Reshaping a minibinder for a lipocalin-like protein

The starting design was a 63-residue minibinder that rested its second, third and fourth helices, along with neighboring loops, mainly against the strands of a lipocalin-like protein from Flavobacterium. All structures and outcomes here were predicted by computation, and none was measured in an experiment.

Target sequence: MKKLSILFLSVLALGLSTSSCSSDDDNEGTLEGKWELTEVGVGYDGKEAVGPVQNEGGCKTEIAEYLQDGKFTDTYSEYTNDKCNTSSETGTWTKDGSKITRKYTGDDETEVLEVLELTGSRLKTKITYTESGVTLSTISVYKKI

Starting design: SERRRRRLARRRGGSRPPAKRAPKSSRRFLKTILRNPKIQFLIRKLFGDGPEVFLEILMALAA

Predicted complex (target, then binder):
């Protein structure tokens, strides 16, 4: 009882400062910073199949970085030919409410991400794509580092 | 407008839809997803009777 009351008051205080910033406007978490990919998946027909990334070959996990000047960097590795093959790409980003718009350097097309969750520690987004009348989403979950 | 003229110019190409690819990040994530047996298992479990068609669509989008 007493622990629950103390914890409840602590949550209210944190909730007042963070929930007010994040739940009622989109400042709950700050997008700027470094994010490590923890889960990926697909969404289809109102369902999601999301699971932990597997670091094949012990390769480094993807790090996505959103910089304050609107620059974006994405570093990831693929395990091929018994090696970790690391790539690093750059681009730009903007955010308008729950929508992140990104463009990689040298790519004509923009990516629109829908923010499903953004806290001080967690970023969940989806990218939705329609092809031949089929609408799919890829889902990614990051932890802040 | 410029977008209208481009669509009209493609009318001679007939029924071929515009060459539009899945977003870059989606293609990369799909490759990761399709190589992950745990996520493939979840796909088969959650999407039921049509997982092969669904997986074929995912593979096409990942290309």

The binder's second helix supplied most of the polar contacts, through Lys24, Ser25, Ser26, Arg28 and Arg35. Its nonpolar residues joined those of the later helices in covering the target around Val40, Val42, Tyr44 and Leu136.

The first mutant, Arg5Val, left the calculation essentially unmoved. Position 5 lay in the binder's first helix, where neither side chain made lasting contact with the target. The substitution was not kept.

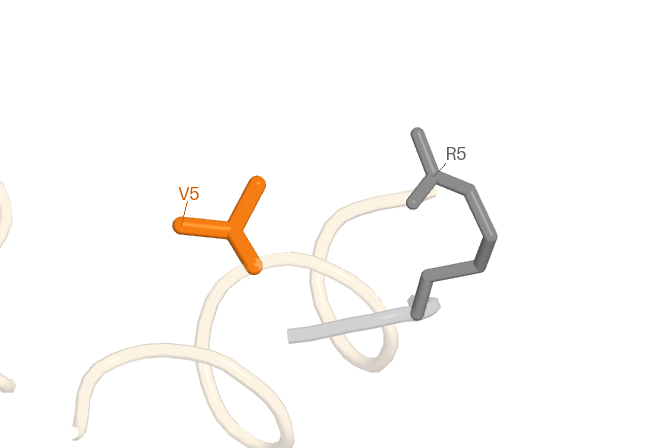
Arg5Val, with the old binder laid onto the new pose, the old side chain gray and the new one orange; target residues, blue in close-ups, are too distant to appear here. These views use one predicted model apiece and draw its polar contacts as dashes; some don't hold up in repeat predictions, and the text doesn't count them.

Arg28Gln, Arg35Met and Leu46Phe together were strongly disfavored, and the binder could not be placed reliably. Arg28 had formed salt bridges with target Glu62 and Asp74, Arg35 had paired with target Glu56, and Leu46 had rested against target Ala49. Removing positive charges that faced acidic residues was a plausible cause, though no substitution could be singled out.

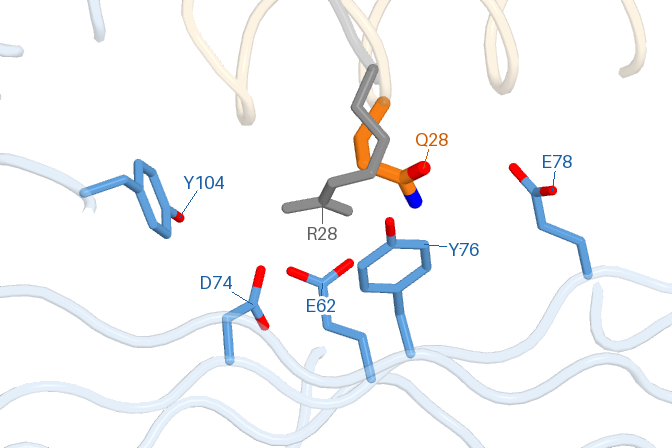
Arg28Gln, with target Glu62, Asp74 and Tyr76.

The calculation disfavored Arg21Pro with Phe29Thr. Binder loop position 21 only grazed the target either way. In the second helix, Phe29 had spanned target Val40, Thr138 and Ser140, whereas threonine reached only Val40, suggesting that it was too small to cover this surface.

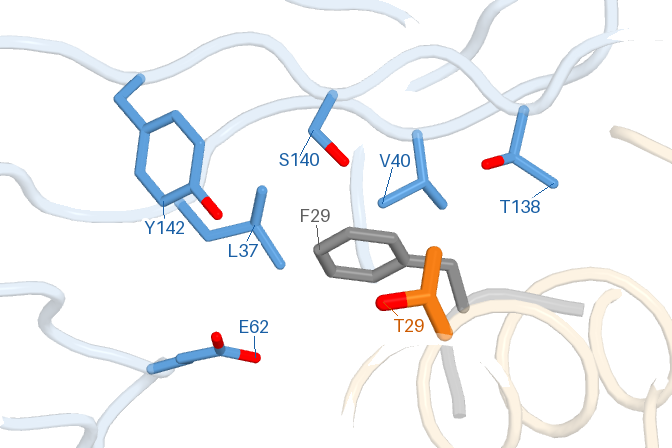
Phe29Thr, with target Val40, Thr138 and Ser140.

Phe47His was heavily disfavored and left no trustworthy binding arrangement. From a binder loop, the phenylalanine had leaned against target Tyr44 and Lys47. Histidine's smaller, more polar ring was probably a poor partner for an aromatic neighbor and the hydrocarbon stretch of a lysine.

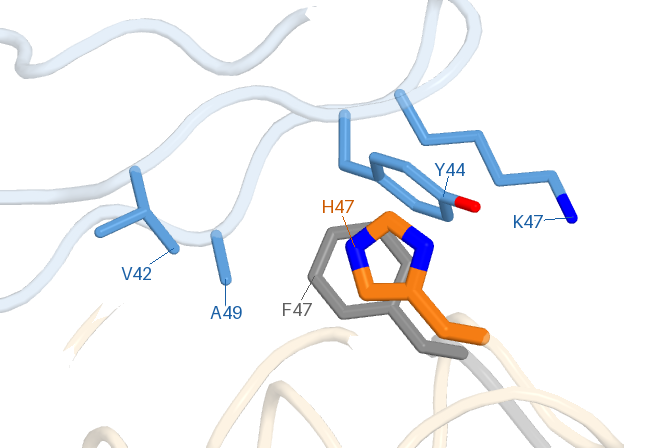
Phe47His, with target Val42, Tyr44, Lys47 and Ala49.

Combining Lys24Trp, Ser26Thr and Arg28His gave a strongly disfavored mutant whose position on the target was uncertain. Lys24 had formed a salt bridge with target Glu89, and Ser26 a hydrogen bond with target Thr138. Tryptophan is uncharged and histidine mostly so, which made lost charge pairing a likely contributor.

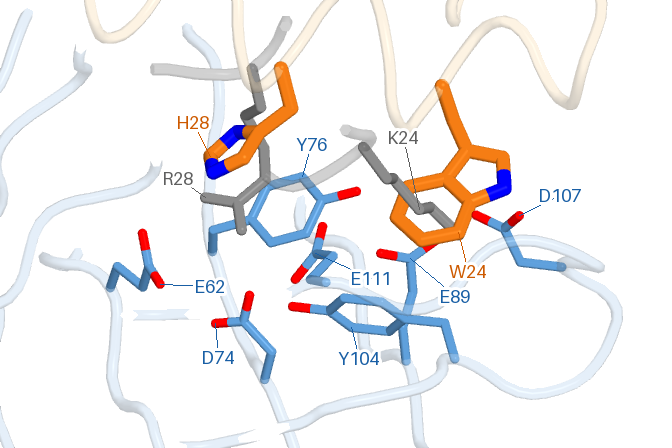
Lys24Trp and Arg28His laid onto the earlier design's pose, with target Glu62, Asp74, Glu89 and Tyr104.

Thr32Met, Lys38Arg and Val53Arg were favored by the calculation, and all three entered the best design so far. In the second helix, Thr32 had only brushed target Val40, while the longer methionine settled against target Leu37, Val40 and Val53. Neither new arginine held a steady contact. Better coverage of that hydrophobic patch was the likeliest explanation, although methionine was never tested alone.

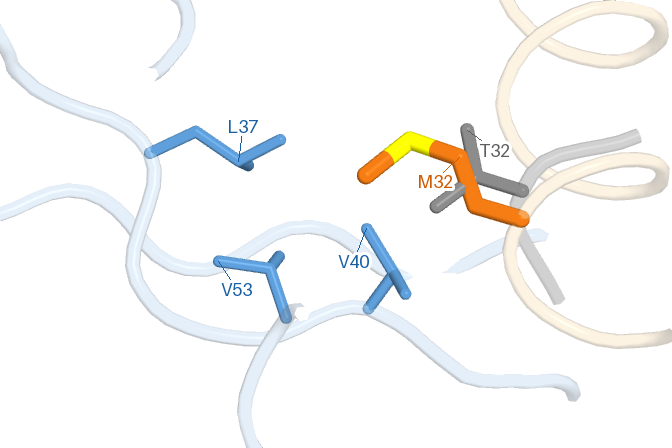
Thr32Met, with target Leu37, Val40 and Val53.

Against this new baseline, Arg28Ile with Leu46Met was strongly disfavored, and no dependable pose emerged. Isoleucine could not replace the arginine's salt bridges to target Glu62 and Asp74. In the third helix, Leu46 had touched target Ala49 and hydrogen-bonded through its backbone to target Lys47. Methionine seemed the milder change, but its share was unknown.

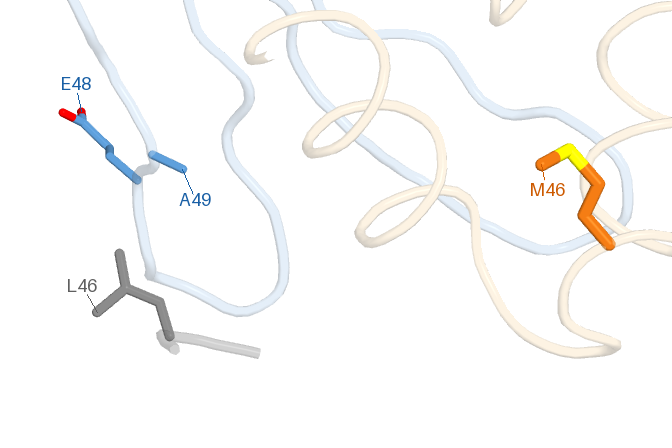
Leu46Met laid onto the earlier design's pose, with target Glu48 and Ala49.

Lys24Gln on its own was disfavored. In the best design so far, the lysine formed salt bridges with target Glu89 and Asp107 and lay along target Tyr104. Neutral glutamine merely skimmed those acids. Despite some gains elsewhere, binder Pro23 lost contact with target Ile127 and Tyr129, and binder Ser25 lost its hydrogen bond to target Arg102. The charge seemed to help seat the start of the second helix.

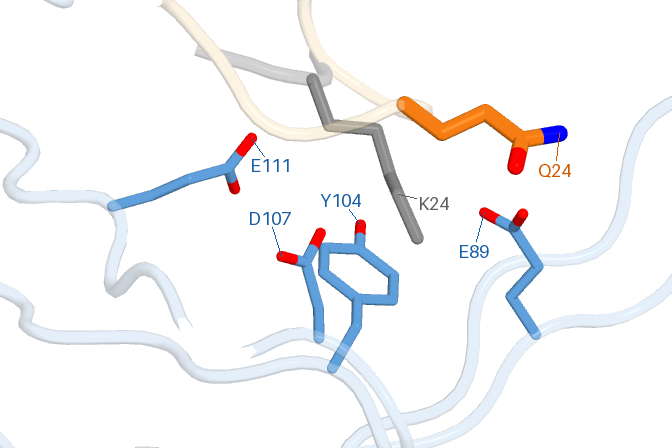
Lys24Gln, with target Glu89, Tyr104, Asp107 and Glu111.

Next came Arg35Tyr, Ile39Thr and Arg53Gln, which the calculation disfavored. Tyrosine gave up the salt bridge to target Glu56. In the third helix, Ile39 had fitted against target Val40 and Gly51, but the smaller, polar threonine scarcely reached Gly51. Either loss could have mattered, while binder position 53 still made no lasting contact.

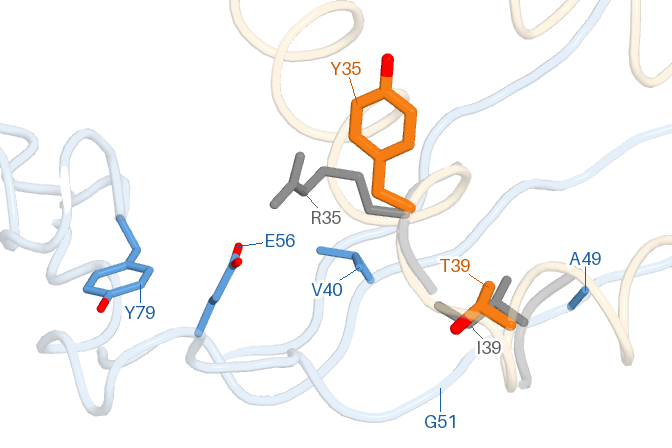
Ile39Thr and Arg35Tyr, with target Val40, Gly51, Glu56 and Tyr79.

Lys24Gly with Arg35His was sharply disfavored, leaving the binder without a convincing placement. The substitutions removed the side chains that had paired with target Glu89, Asp107 and Glu56. Flexible glycine may also have loosened the start of the helix.

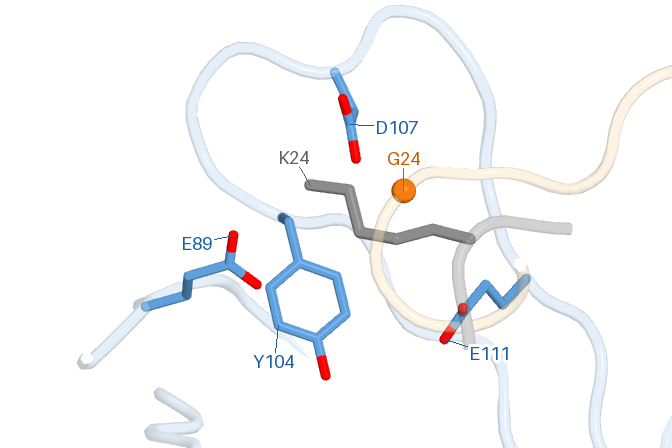
Lys24Gly, with target Glu89, Tyr104, Asp107 and Glu111.

Gly50Asp was favored and joined the best design so far. Neither residue at this binder loop position steadily touched the target, though nearby binder Phe47 gained contact with target Ala49. Aspartate may have restrained the loop, but the contacts did not establish a cause.

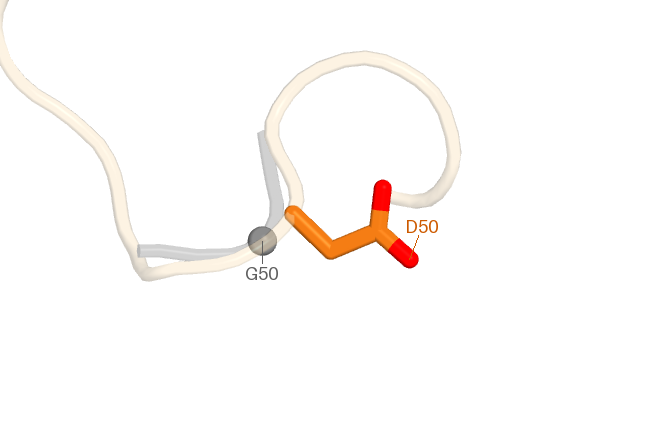
Gly50Asp, with no target residue close enough to be drawn.

The calculation strongly disfavored Leu42Phe, Phe47Tyr and Phe54Tyr together. Binder position 42 stayed against target Ala49. Phe47 had by now spread over target Val42, Tyr44, Lys47, Glu48 and Ala49, and tyrosine retained only Tyr44. In the fourth helix, Tyr54 gained a hydrogen bond to target Tyr44 and traded target Leu136 for Val134. As with histidine, added polarity at binder position 47 may have hurt, though here it was not isolated.

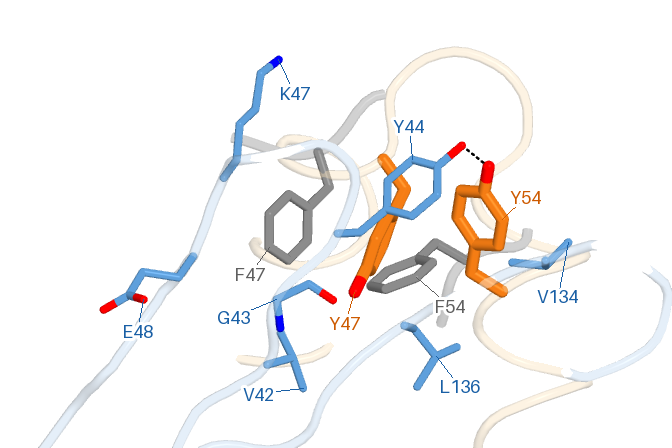
Phe47Tyr and Phe54Tyr, with target Val42, Tyr44, Lys47, Val134 and Leu136.

Arg28Glu was disfavored by a wide margin, and the complex could not be modelled with confidence. The arginine had lain against target Tyr76 while pairing with target Glu62 and Asp74, which would be expected to repel glutamate. This single substitution supported the suspicion raised by the earlier mutants lacking Arg28.

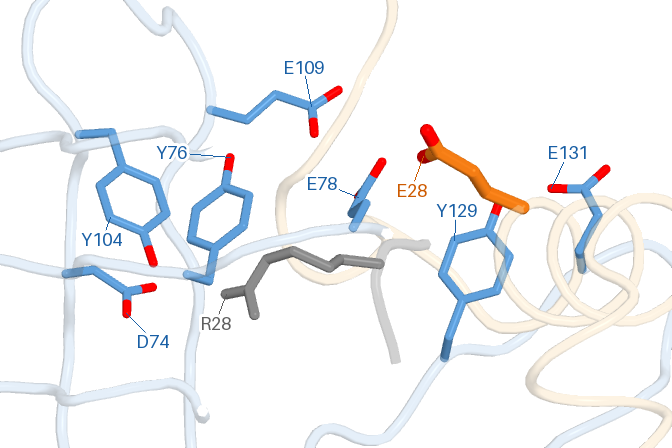
Arg28Glu laid onto the earlier design's pose, with target Asp74, Tyr76 and Glu78.

A mutant carrying Arg21Ile, Ser25Glu and Arg35Val was strongly disfavored. Ser25 had hydrogen-bonded to target Arg102, Tyr104 and Glu111. Glutamate made a salt bridge with Arg102 but gave up those side-chain hydrogen bonds and brought its negative charge close to Glu111, probably a poor trade. Binder positions 20 and 21 also lost backbone hydrogen bonds to target Tyr129. Arg35 was only lightly engaged in the best design so far, as was the valine replacing it.

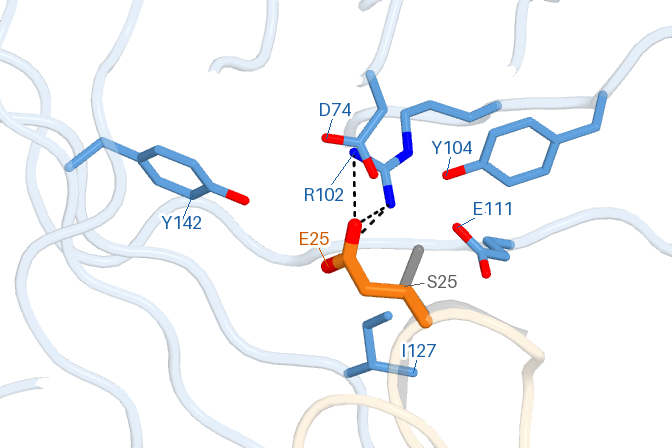
Ser25Glu, with target Arg102, Tyr104 and Glu111.

Leu30Gln alone was heavily disfavored. This second-helix leucine had sat against target Thr138, whereas glutamine hydrogen-bonded to target Tyr129. Binder Lys20, Arg21 and Ala22 all lost their contacts with that tyrosine, so the new bond may have come at the loop's expense, outweighing gains elsewhere.

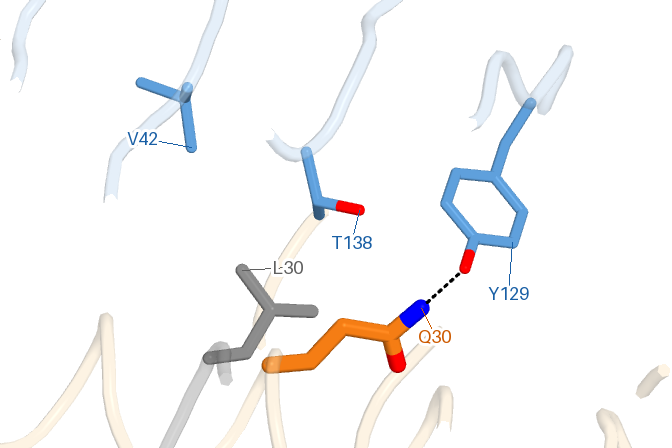
Leu30Gln, with target Val42, Tyr129 and Thr138.

Ile57Met and Leu61Ile, both in the fourth helix, were favored by the calculation and kept. Ile57 had no steady contact in the best design so far, but methionine reached target Val134, while Ile61 preserved contact with target Tyr129 and Leu136. Other contacts came and went, so methionine's longer reach was only a possible explanation.

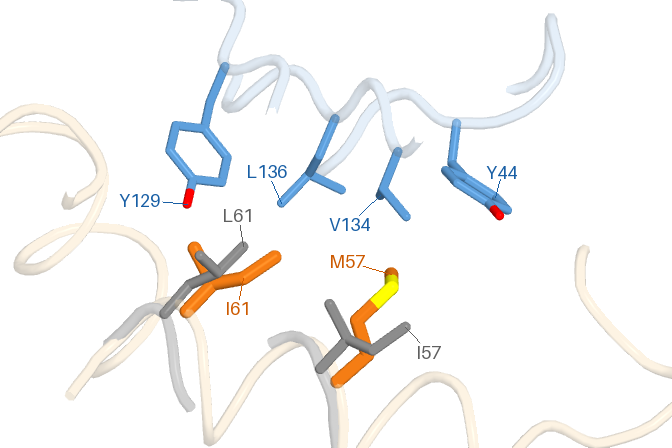
Leu61Ile and Ile57Met, with target Tyr44, Tyr129, Val134 and Leu136.

That mutant was the best overall, carrying Thr32Met, Lys38Arg, Gly50Asp, Val53Arg, Ile57Met and Leu61Ile. The calculation strongly favored it over the starting design and predicted its interface with confidence.

Final design: SERRRRRLARRRGGSRPPAKRAPKSSRRFLKMILRNPRIQFLIRKLFGDDPERFLEMLMAIAA

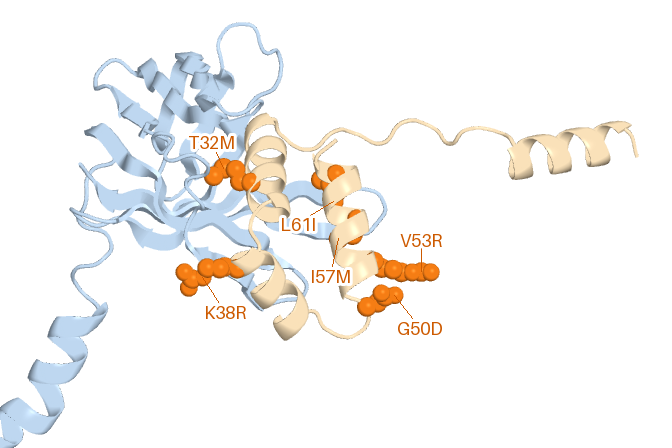
The whole final complex, with the target pale blue, the binder pale orange and the side chains that differ from the start as orange spheres.

For this target, the predictions favored positive side chains facing its acidic residues: binder Arg28 at target Glu62 and Asp74, binder Lys24 at target Glu89 and, less certainly, binder Arg35 at target Glu56. A small hydrogen-bonding serine appeared to suit binder position 25.

Elsewhere they favored nonpolar coverage, most clearly by binder Leu30 and Phe47, and probably by Phe29 and Ile39. Methionines at binder positions 32 and 57 extended that coverage in favored combinations, and aspartate was preferred to glycine at position 50 for unclear reasons. The predictions argued against neutralizing or reversing the paired charges, and against making the hydrophobic contacts smaller or more polar, even in exchange for a new hydrogen bond.